# Design review: a nanobody against a YgiT-type zinc finger protein

Target, a YgiT-type zinc finger protein from Gemmatimonadota: MADEREDRLVQSLVTYSVEYGGQIVFVENVPARVDPETGERFYSPETVEQIQSIVWSGRQPDRMAQTPVFQFAA

Starting nanobody, numbered sequentially along its chain: QVQLQESGGGLVQPGGSLRLSCAASGFTPFIQIVGWFRQAPGKEREFVAASDLKSGITNYADSVKGRFTISTDNAKNTVYLQMNSLNSGDTAVYYCAAGIDTEGGFRSPRGYVYWGQGTQVTVSS

The predicted pose of the binder on its target:
């Protein structure tokens, strides 16, 4: 069962996002295996630890992003 | 270092109900999806239910749809599984799981990075 799905997974670089410290934080170029039919992503245990280490480290980000924010209005 | 602990398992009669709880401790802000899996003796671990914590959208295995309800209490860092109309096919060890990406494969155990130790549910007449 799992081996059949694993055969179609493609190694890719993805952008991970998470809400942390009241902000949306991005980690770019994260290695993942991706199901090209569903878009589902699978990370190795090592990659998971690296994502968490990067976000939790308190280091300065490589850049800041801005995003528009809208209020829902009638 | 997230720790998950299930509780609420036990012995129940067919047609009965049980509510499982999964308490999360440690640094939980990275958790974006939660799920329940189960494993009967001699079988592989199978998907039961999942909740996307960002959107609130839930998903269920066909075998439990309409009988089981996943829910969360963010103030308590707890996820629940309400199980109604239980039958012998529901006998299994139930595992709580958590993942760090809402776009991960939520029906596969590989989409989850943290796991509880499991709680036994036994349905017997």
């Amino acid at each position: 069962m799992a081996d059949e799905r694993e055969d179609r997974l493609v190694q890719s670089l993805v952008t991970y996002s998470v809400e942390y410290g009241g902000q949306i934080v991005f980690v770019e170029n994260v290695p993942a295996r991706v199901d090209p039919e569903t878009g589902e992503r699978f990370y190795s245990p090592e990659t998971v630890e690296q994502i968490q280490s990067i976000v939790w480290s308190g280091r300065q980000p490589d850049r800041m992003a801005q995003t528009p924010v809208f209020q829902f209005a009638a | 270092q997230v720790q998950l602990q299930e509780s609420g398992g036990g012995l129940v009669q067919p047609g009965g109900s049980l509510r499982l709880s999964c308490a999360a401790s440690g640094f939980t802000p990275f958790i974006q999806i939660v799920g329940w899996f189960r494993q009967a003796p001699g079988k592989e671990r199978e998907f039961v239910a999942a909740s996307d914590l960002k959107s609130g959208i839930t998903n269920y295995a066909d075998s439990v749809k309409g009988r089981f309800t996943i829910s969360t209490d963010n103030a308590k860092n707890t996820v629940y599984l309400q199980m109604n109309s239980l039958n012998s096919g529901d006998t299994a060890v139930y595992y709580c799981a958590a993942g760090i990406d809402t776009e991960g494969g939520f029906r596969s155990p590989r989409g989850y990075v943290y796991w509880g130790q499991g709680t036994q549910v036994t349905v017997s007449s």

All structures and binding effects described here are computed, not measured.

1. The binder bearing K54R, I100M, G105D and R110F is predicted to underperform the starting nanobody, which remains the working design. In CDR3, I100 originally rests against target Y16 and V48, while R110 forms a salt bridge with target E6 that phenylalanine cannot make. Binder K54 and G105 only graze the target. The mutant cannot be placed reliably, and no single mutation can be blamed.

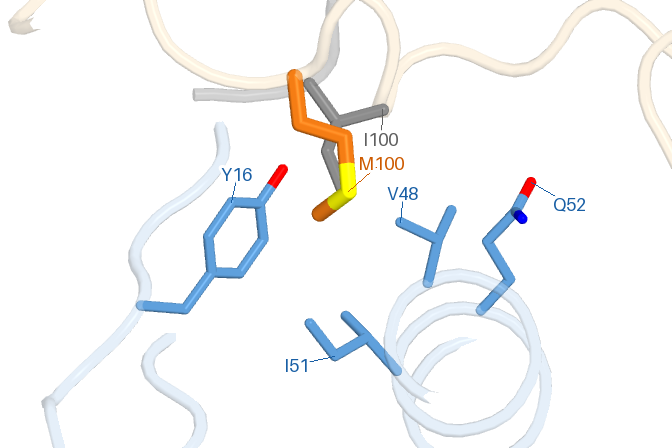
I100M beside target Y16, V48, I51 and Q52, with the old side chain gray, the new one orange and target residues blue. The close-ups each come from a single predicted structure, whose polar contacts are dashed; the text counts only contacts that most of the models share.

2. The predicted effect of D101F with E103K is weaker binding. Both original CDR3 acids form salt bridges with R41 on a target strand, and D101 also hydrogen-bonds to target Y43. Removing both negative charges may leave that arginine without a partner, but there is no dependable model of the complex to confirm it.

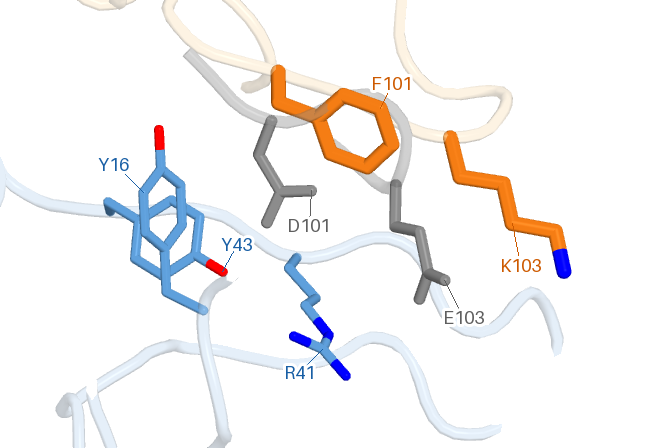
D101F and E103K with target Y16, R41 and Y43.

3. Modeling suggests that with Y114S the binder loses affinity. The CDR3 tyrosine hydrogen-bonds to Q52 on a target helix. Serine is probably too short to do so, but the mutant's position is uncertain, and that bond need not be the reason for the loss.

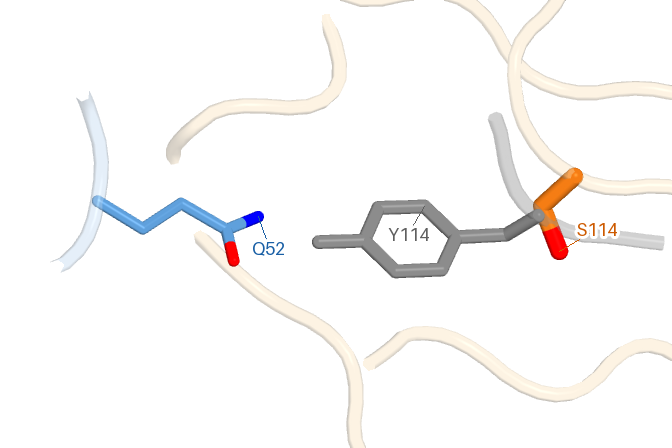
Y114S beside target Q52.

4. V113L appears to impair predicted binding. Binder V113 sits against V48 on the same target helix, and the leucine version finds no convincing fit. Since both side chains are hydrophobic, leucine's extra length or different branching is the likelier problem.

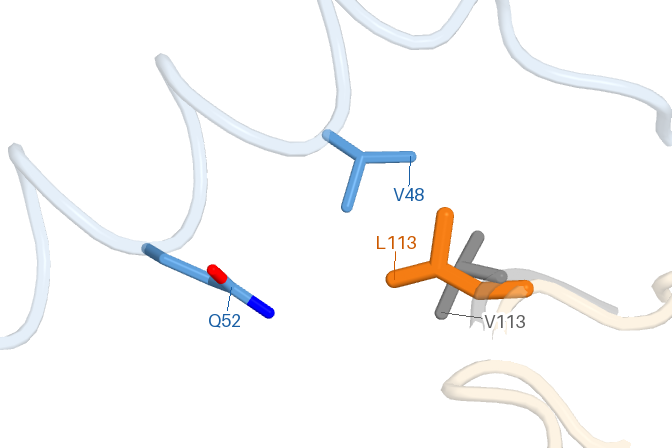
V113L near target V48 and Q52.

5. D101Y with G105Y is computed to be a probable impairment. Binder D101 lies against target Y16 and Y43 and pairs with target R41, while G105 skims target E40, R41 and F42. No trustworthy arrangement emerges for the mutant. The lost charge, crowding by the new rings, or both could be responsible.

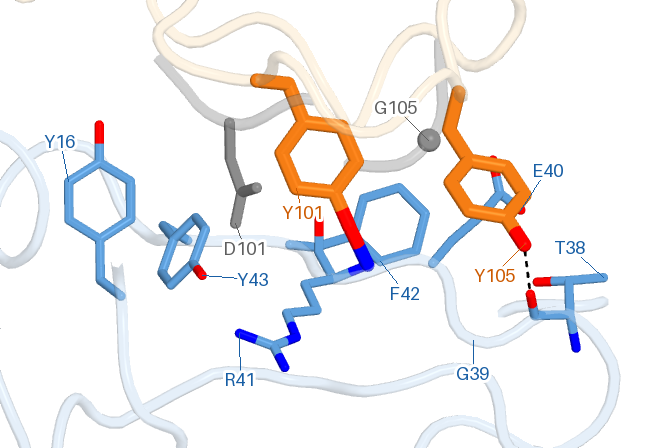
D101Y and G105Y with target Y16 and the stretch from T38 to Y43.

6. The binder bearing E103K is predicted to outperform the working design, and replaces it. Lysine keeps the backbone-to-backbone hydrogen bond and the packing with target R41, but trades a salt bridge for a nearby like charge. These contacts do not explain the gain. The result does show that this salt bridge is dispensable, and points to D101F as the likely liability in design 2.

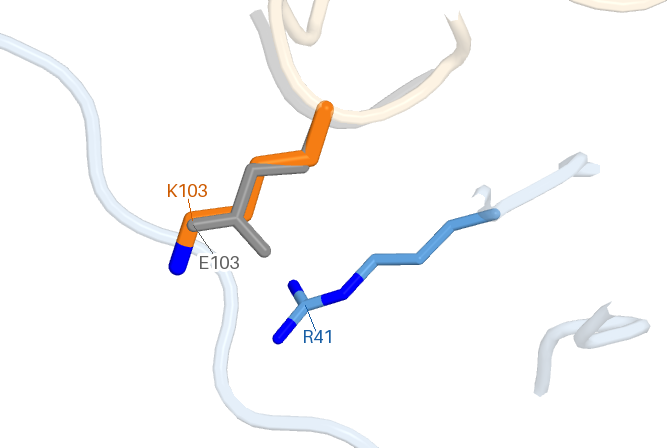
E103K beside target R41.

7. The expected effect of F27M with S108R is stronger binding, and both are carried forward. In CDR1, M27 leans on target W56 as phenylalanine does. In CDR3, R108 lies against target F42, which serine only brushes. Contact with target V18 also passes from binder Q32 to F30. Better packing may account for the gain, though neither mutation is tested alone.

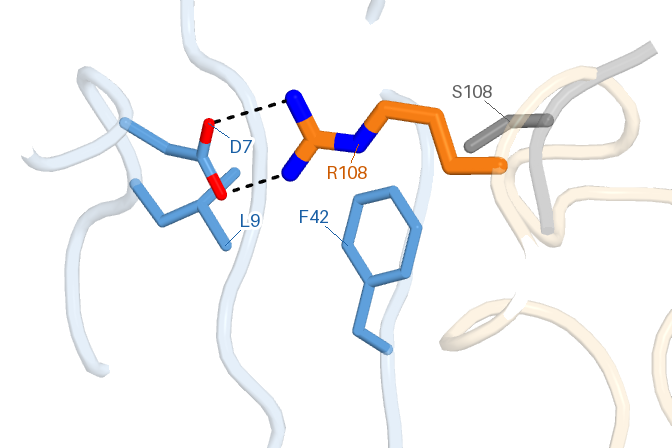
S108R with target D7, L9 and F42.

8. Modeling suggests that with M27V and G104D the binder loses a great deal of affinity. Beforehand, M27 touches target W56 and G104 lies at the fringe of target E40 and R41; afterward, the binder has no reliable placement. Valine may fall short of the tryptophan, or aspartate may be repelled by the glutamate.

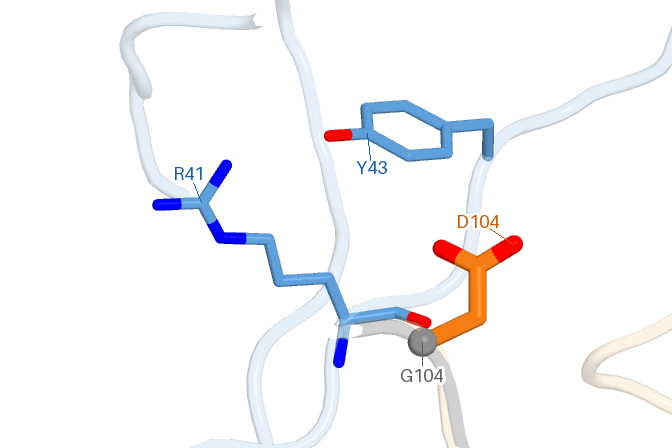
G104D near target R41 and Y43.

9. G104V with R108S appears to improve predicted binding, and this becomes the working design. V104 reaches Y43 in a target loop, adding nonpolar contact that glycine cannot offer, while binder I100 shifts from target Y43 to I51. The restored S108 still meets target F42, so that contact does not require arginine. The valine is a plausible source of the gain, but is not isolated.

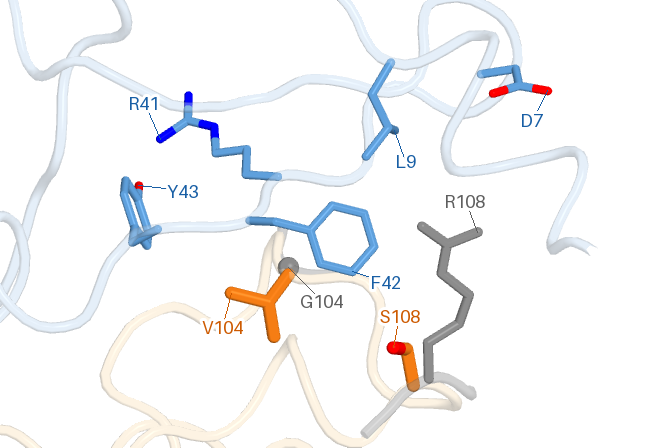
R108S and G104V with target D7, L9, R41, F42 and Y43.

10. F30L with G105H is computed to be a large impairment. In the working design, F30 of CDR1 spans target V18 and Y20 on a strand and Q52, V55 and W56 on the helix. Binder G105 shares a backbone hydrogen bond with target R41. The mutant yields no credible complex, and either a smaller side chain at 30 or a bulkier one at 105 could be the cause.

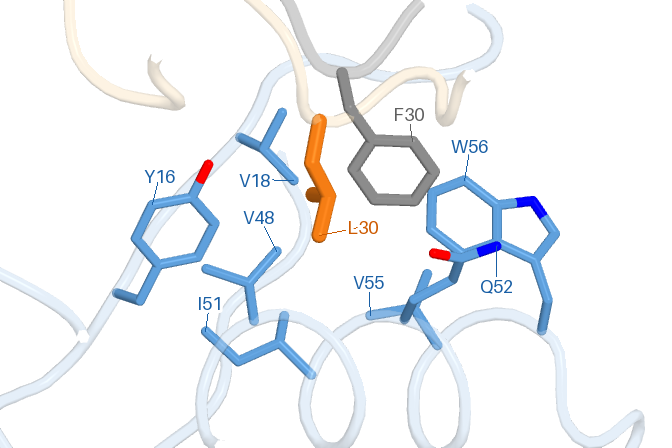
F30L among target Y16, V18, V48, I51, Q52, V55 and W56.

11. The binder bearing S108G and G111A is predicted to fall far below the working design. Binder S108 initially contacts target F42 and G111 grazes it; neither replacement holds a lasting contact. Binder I100 also loses target I51 and V104 loses target Y43, although binder Q1 gains a hydrogen bond to target E49. Such scattered changes suggest that relocating a flexible glycine reshapes CDR3.

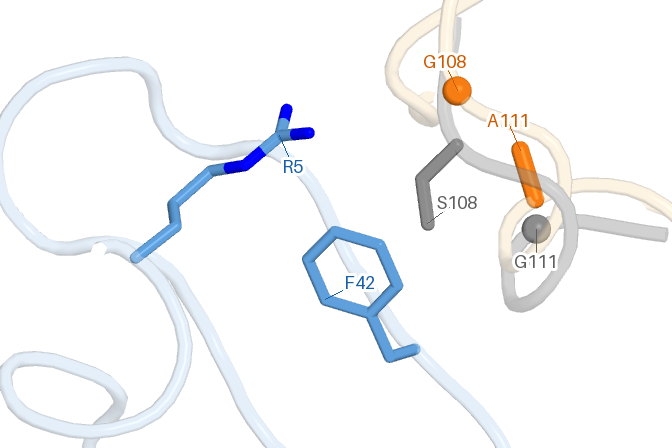
S108G and G111A near target R5 and F42.

12. The modeled effect of I100M with Y114K is weaker binding. M100 retains the backbone hydrogen bond to target Y16 and contact with target V48, but no longer nestles against target Y16 and I51. K114 loses the hydrogen bond to target Q52. Branched isoleucine may suit this hydrophobic patch better than methionine, though the two mutations' effects cannot be separated.

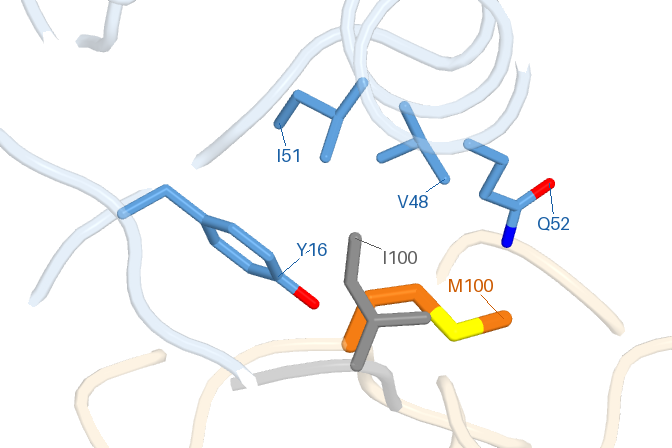
I100M with target Y16, V48, I51 and Q52.

13. Modeling suggests that with F30L alone the binder suffers a large loss of affinity. As in design 10, it cannot be docked with confidence, so this mutation is damaging even without G105H. Leucine is hydrophobic too, but presumably lacks the broad, flat surface needed to reach from target V18 and Y20 across to V55 and W56.

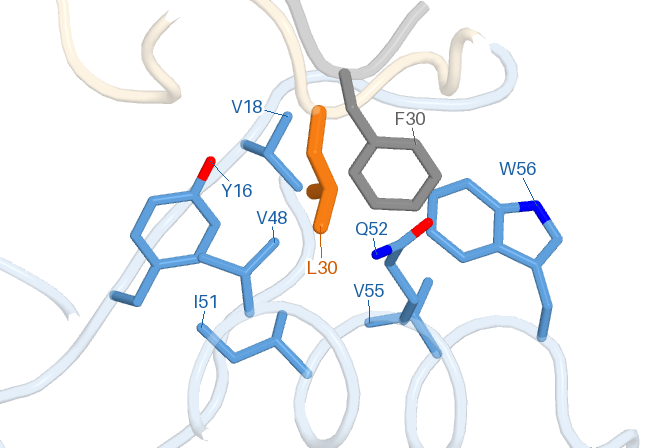
F30L with target Y16, V18, V48, I51, Q52, V55 and W56.

14. P29I appears to leave predicted binding about the same, and the working design stands. The CDR1 proline makes only glancing contact with target V18, E19 and Y20, whereas isoleucine settles against target Y20 and W56. Binder F30 loses its own contact with target Y20, so the changes may cancel.

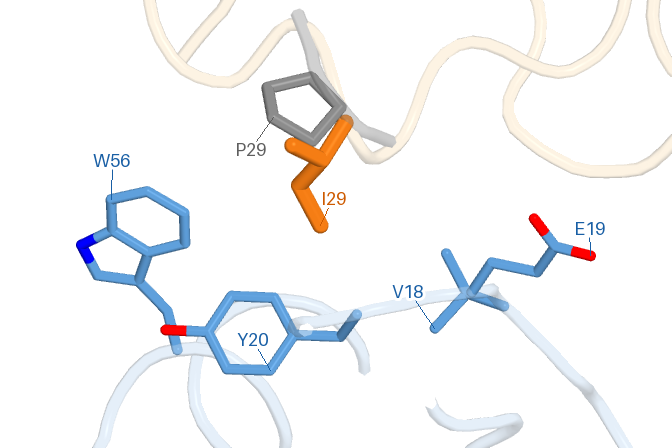
P29I beside target V18, E19, Y20 and W56.

15. Y114N is computed to be a probable wash, and is not kept. The hydrogen bond to target Q52 disappears and binder I100 loses target I51, while binder R110 gains a salt bridge with target D3, which may compensate. The tyrosine's hydrogen bond therefore seems inessential here. Why serine fares worse in design 3 is unclear, although the surrounding sequence differs.

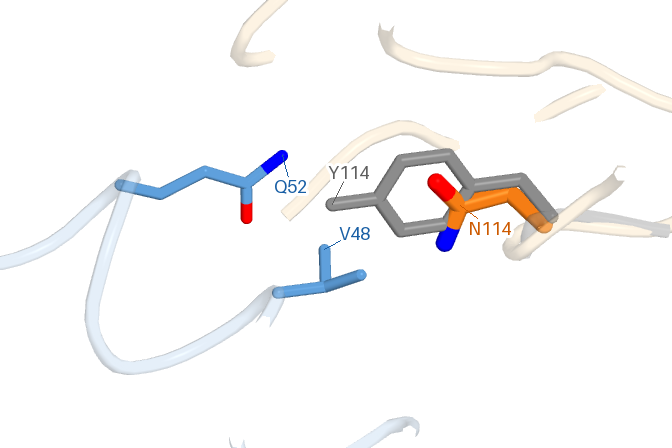
Y114N near target V48 and Q52.

16. The binder bearing P29I, D52N, G99A and T102G is predicted to outperform the working design, and all four are kept. I29 rests on target Y20, while the other three positions have no persistent target contact before or after. Binder I100, V113 and Y114 gain contacts with target Q52, P45 and V48, respectively. Binder Q32 loses its hydrogen bond to target Y16, and S108 leaves target F42. Since P29I alone is neutral, the other mutations may help indirectly, perhaps by seating CDR3 closer to the helix.

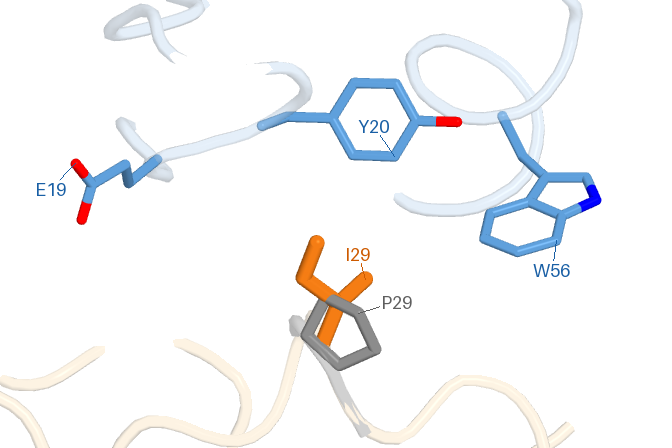
P29I with target E19, Y20 and W56.

Design 16 is the best overall, with a confidently modeled interface and predicted binding far better than the starting nanobody's. It carries F27M, P29I, D52N, G99A, T102G, E103K and G104V.

Final sequence: QVQLQESGGGLVQPGGSLRLSCAASGMTIFIQIVGWFRQAPGKEREFVAASNLKSGITNYADSVKGRFTISTDNAKNTVYLQMNSLNSGDTAVYYCAAAIDGKVGFRSPRGYVYWGQGTQVTVSS

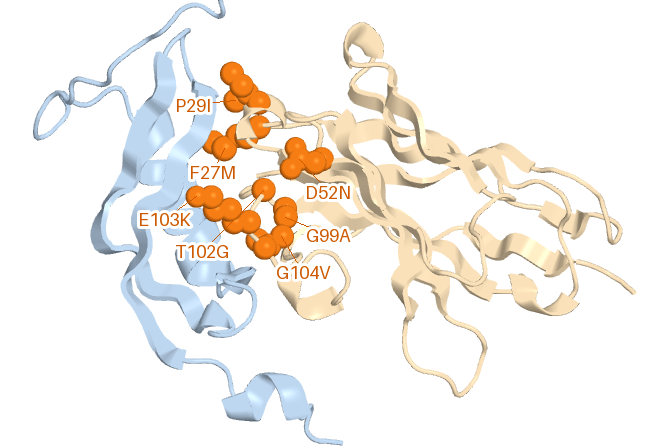
The whole final complex, with the target pale blue, the binder pale orange and side chains that differ from the start as orange spheres.

The predictions favor a binder that covers the hydrophobic surface between the target's Y16–Y20 strand and its P45–W56 helix. The clearest preferences are for aromatic F30 and compact V113, since leucine alone is harmful at either position. Binder M27, I29 and branched I100 supply further nonpolar contact, though their individual benefit is unproven. Position 114 tolerates asparagine in the one setting tried.

Around target R41, F42 and Y43, the predictions favor an acidic binder D101, lysine over glutamate at 103, a small hydrophobic residue at 104, and backbone hydrogen bonds from 103 and G105. They argue against serine at 114 and, on evidence from combined mutations only, against aromatics at 101, side chains at 105, methionine at 100, V27 with D104, and G108 with A111.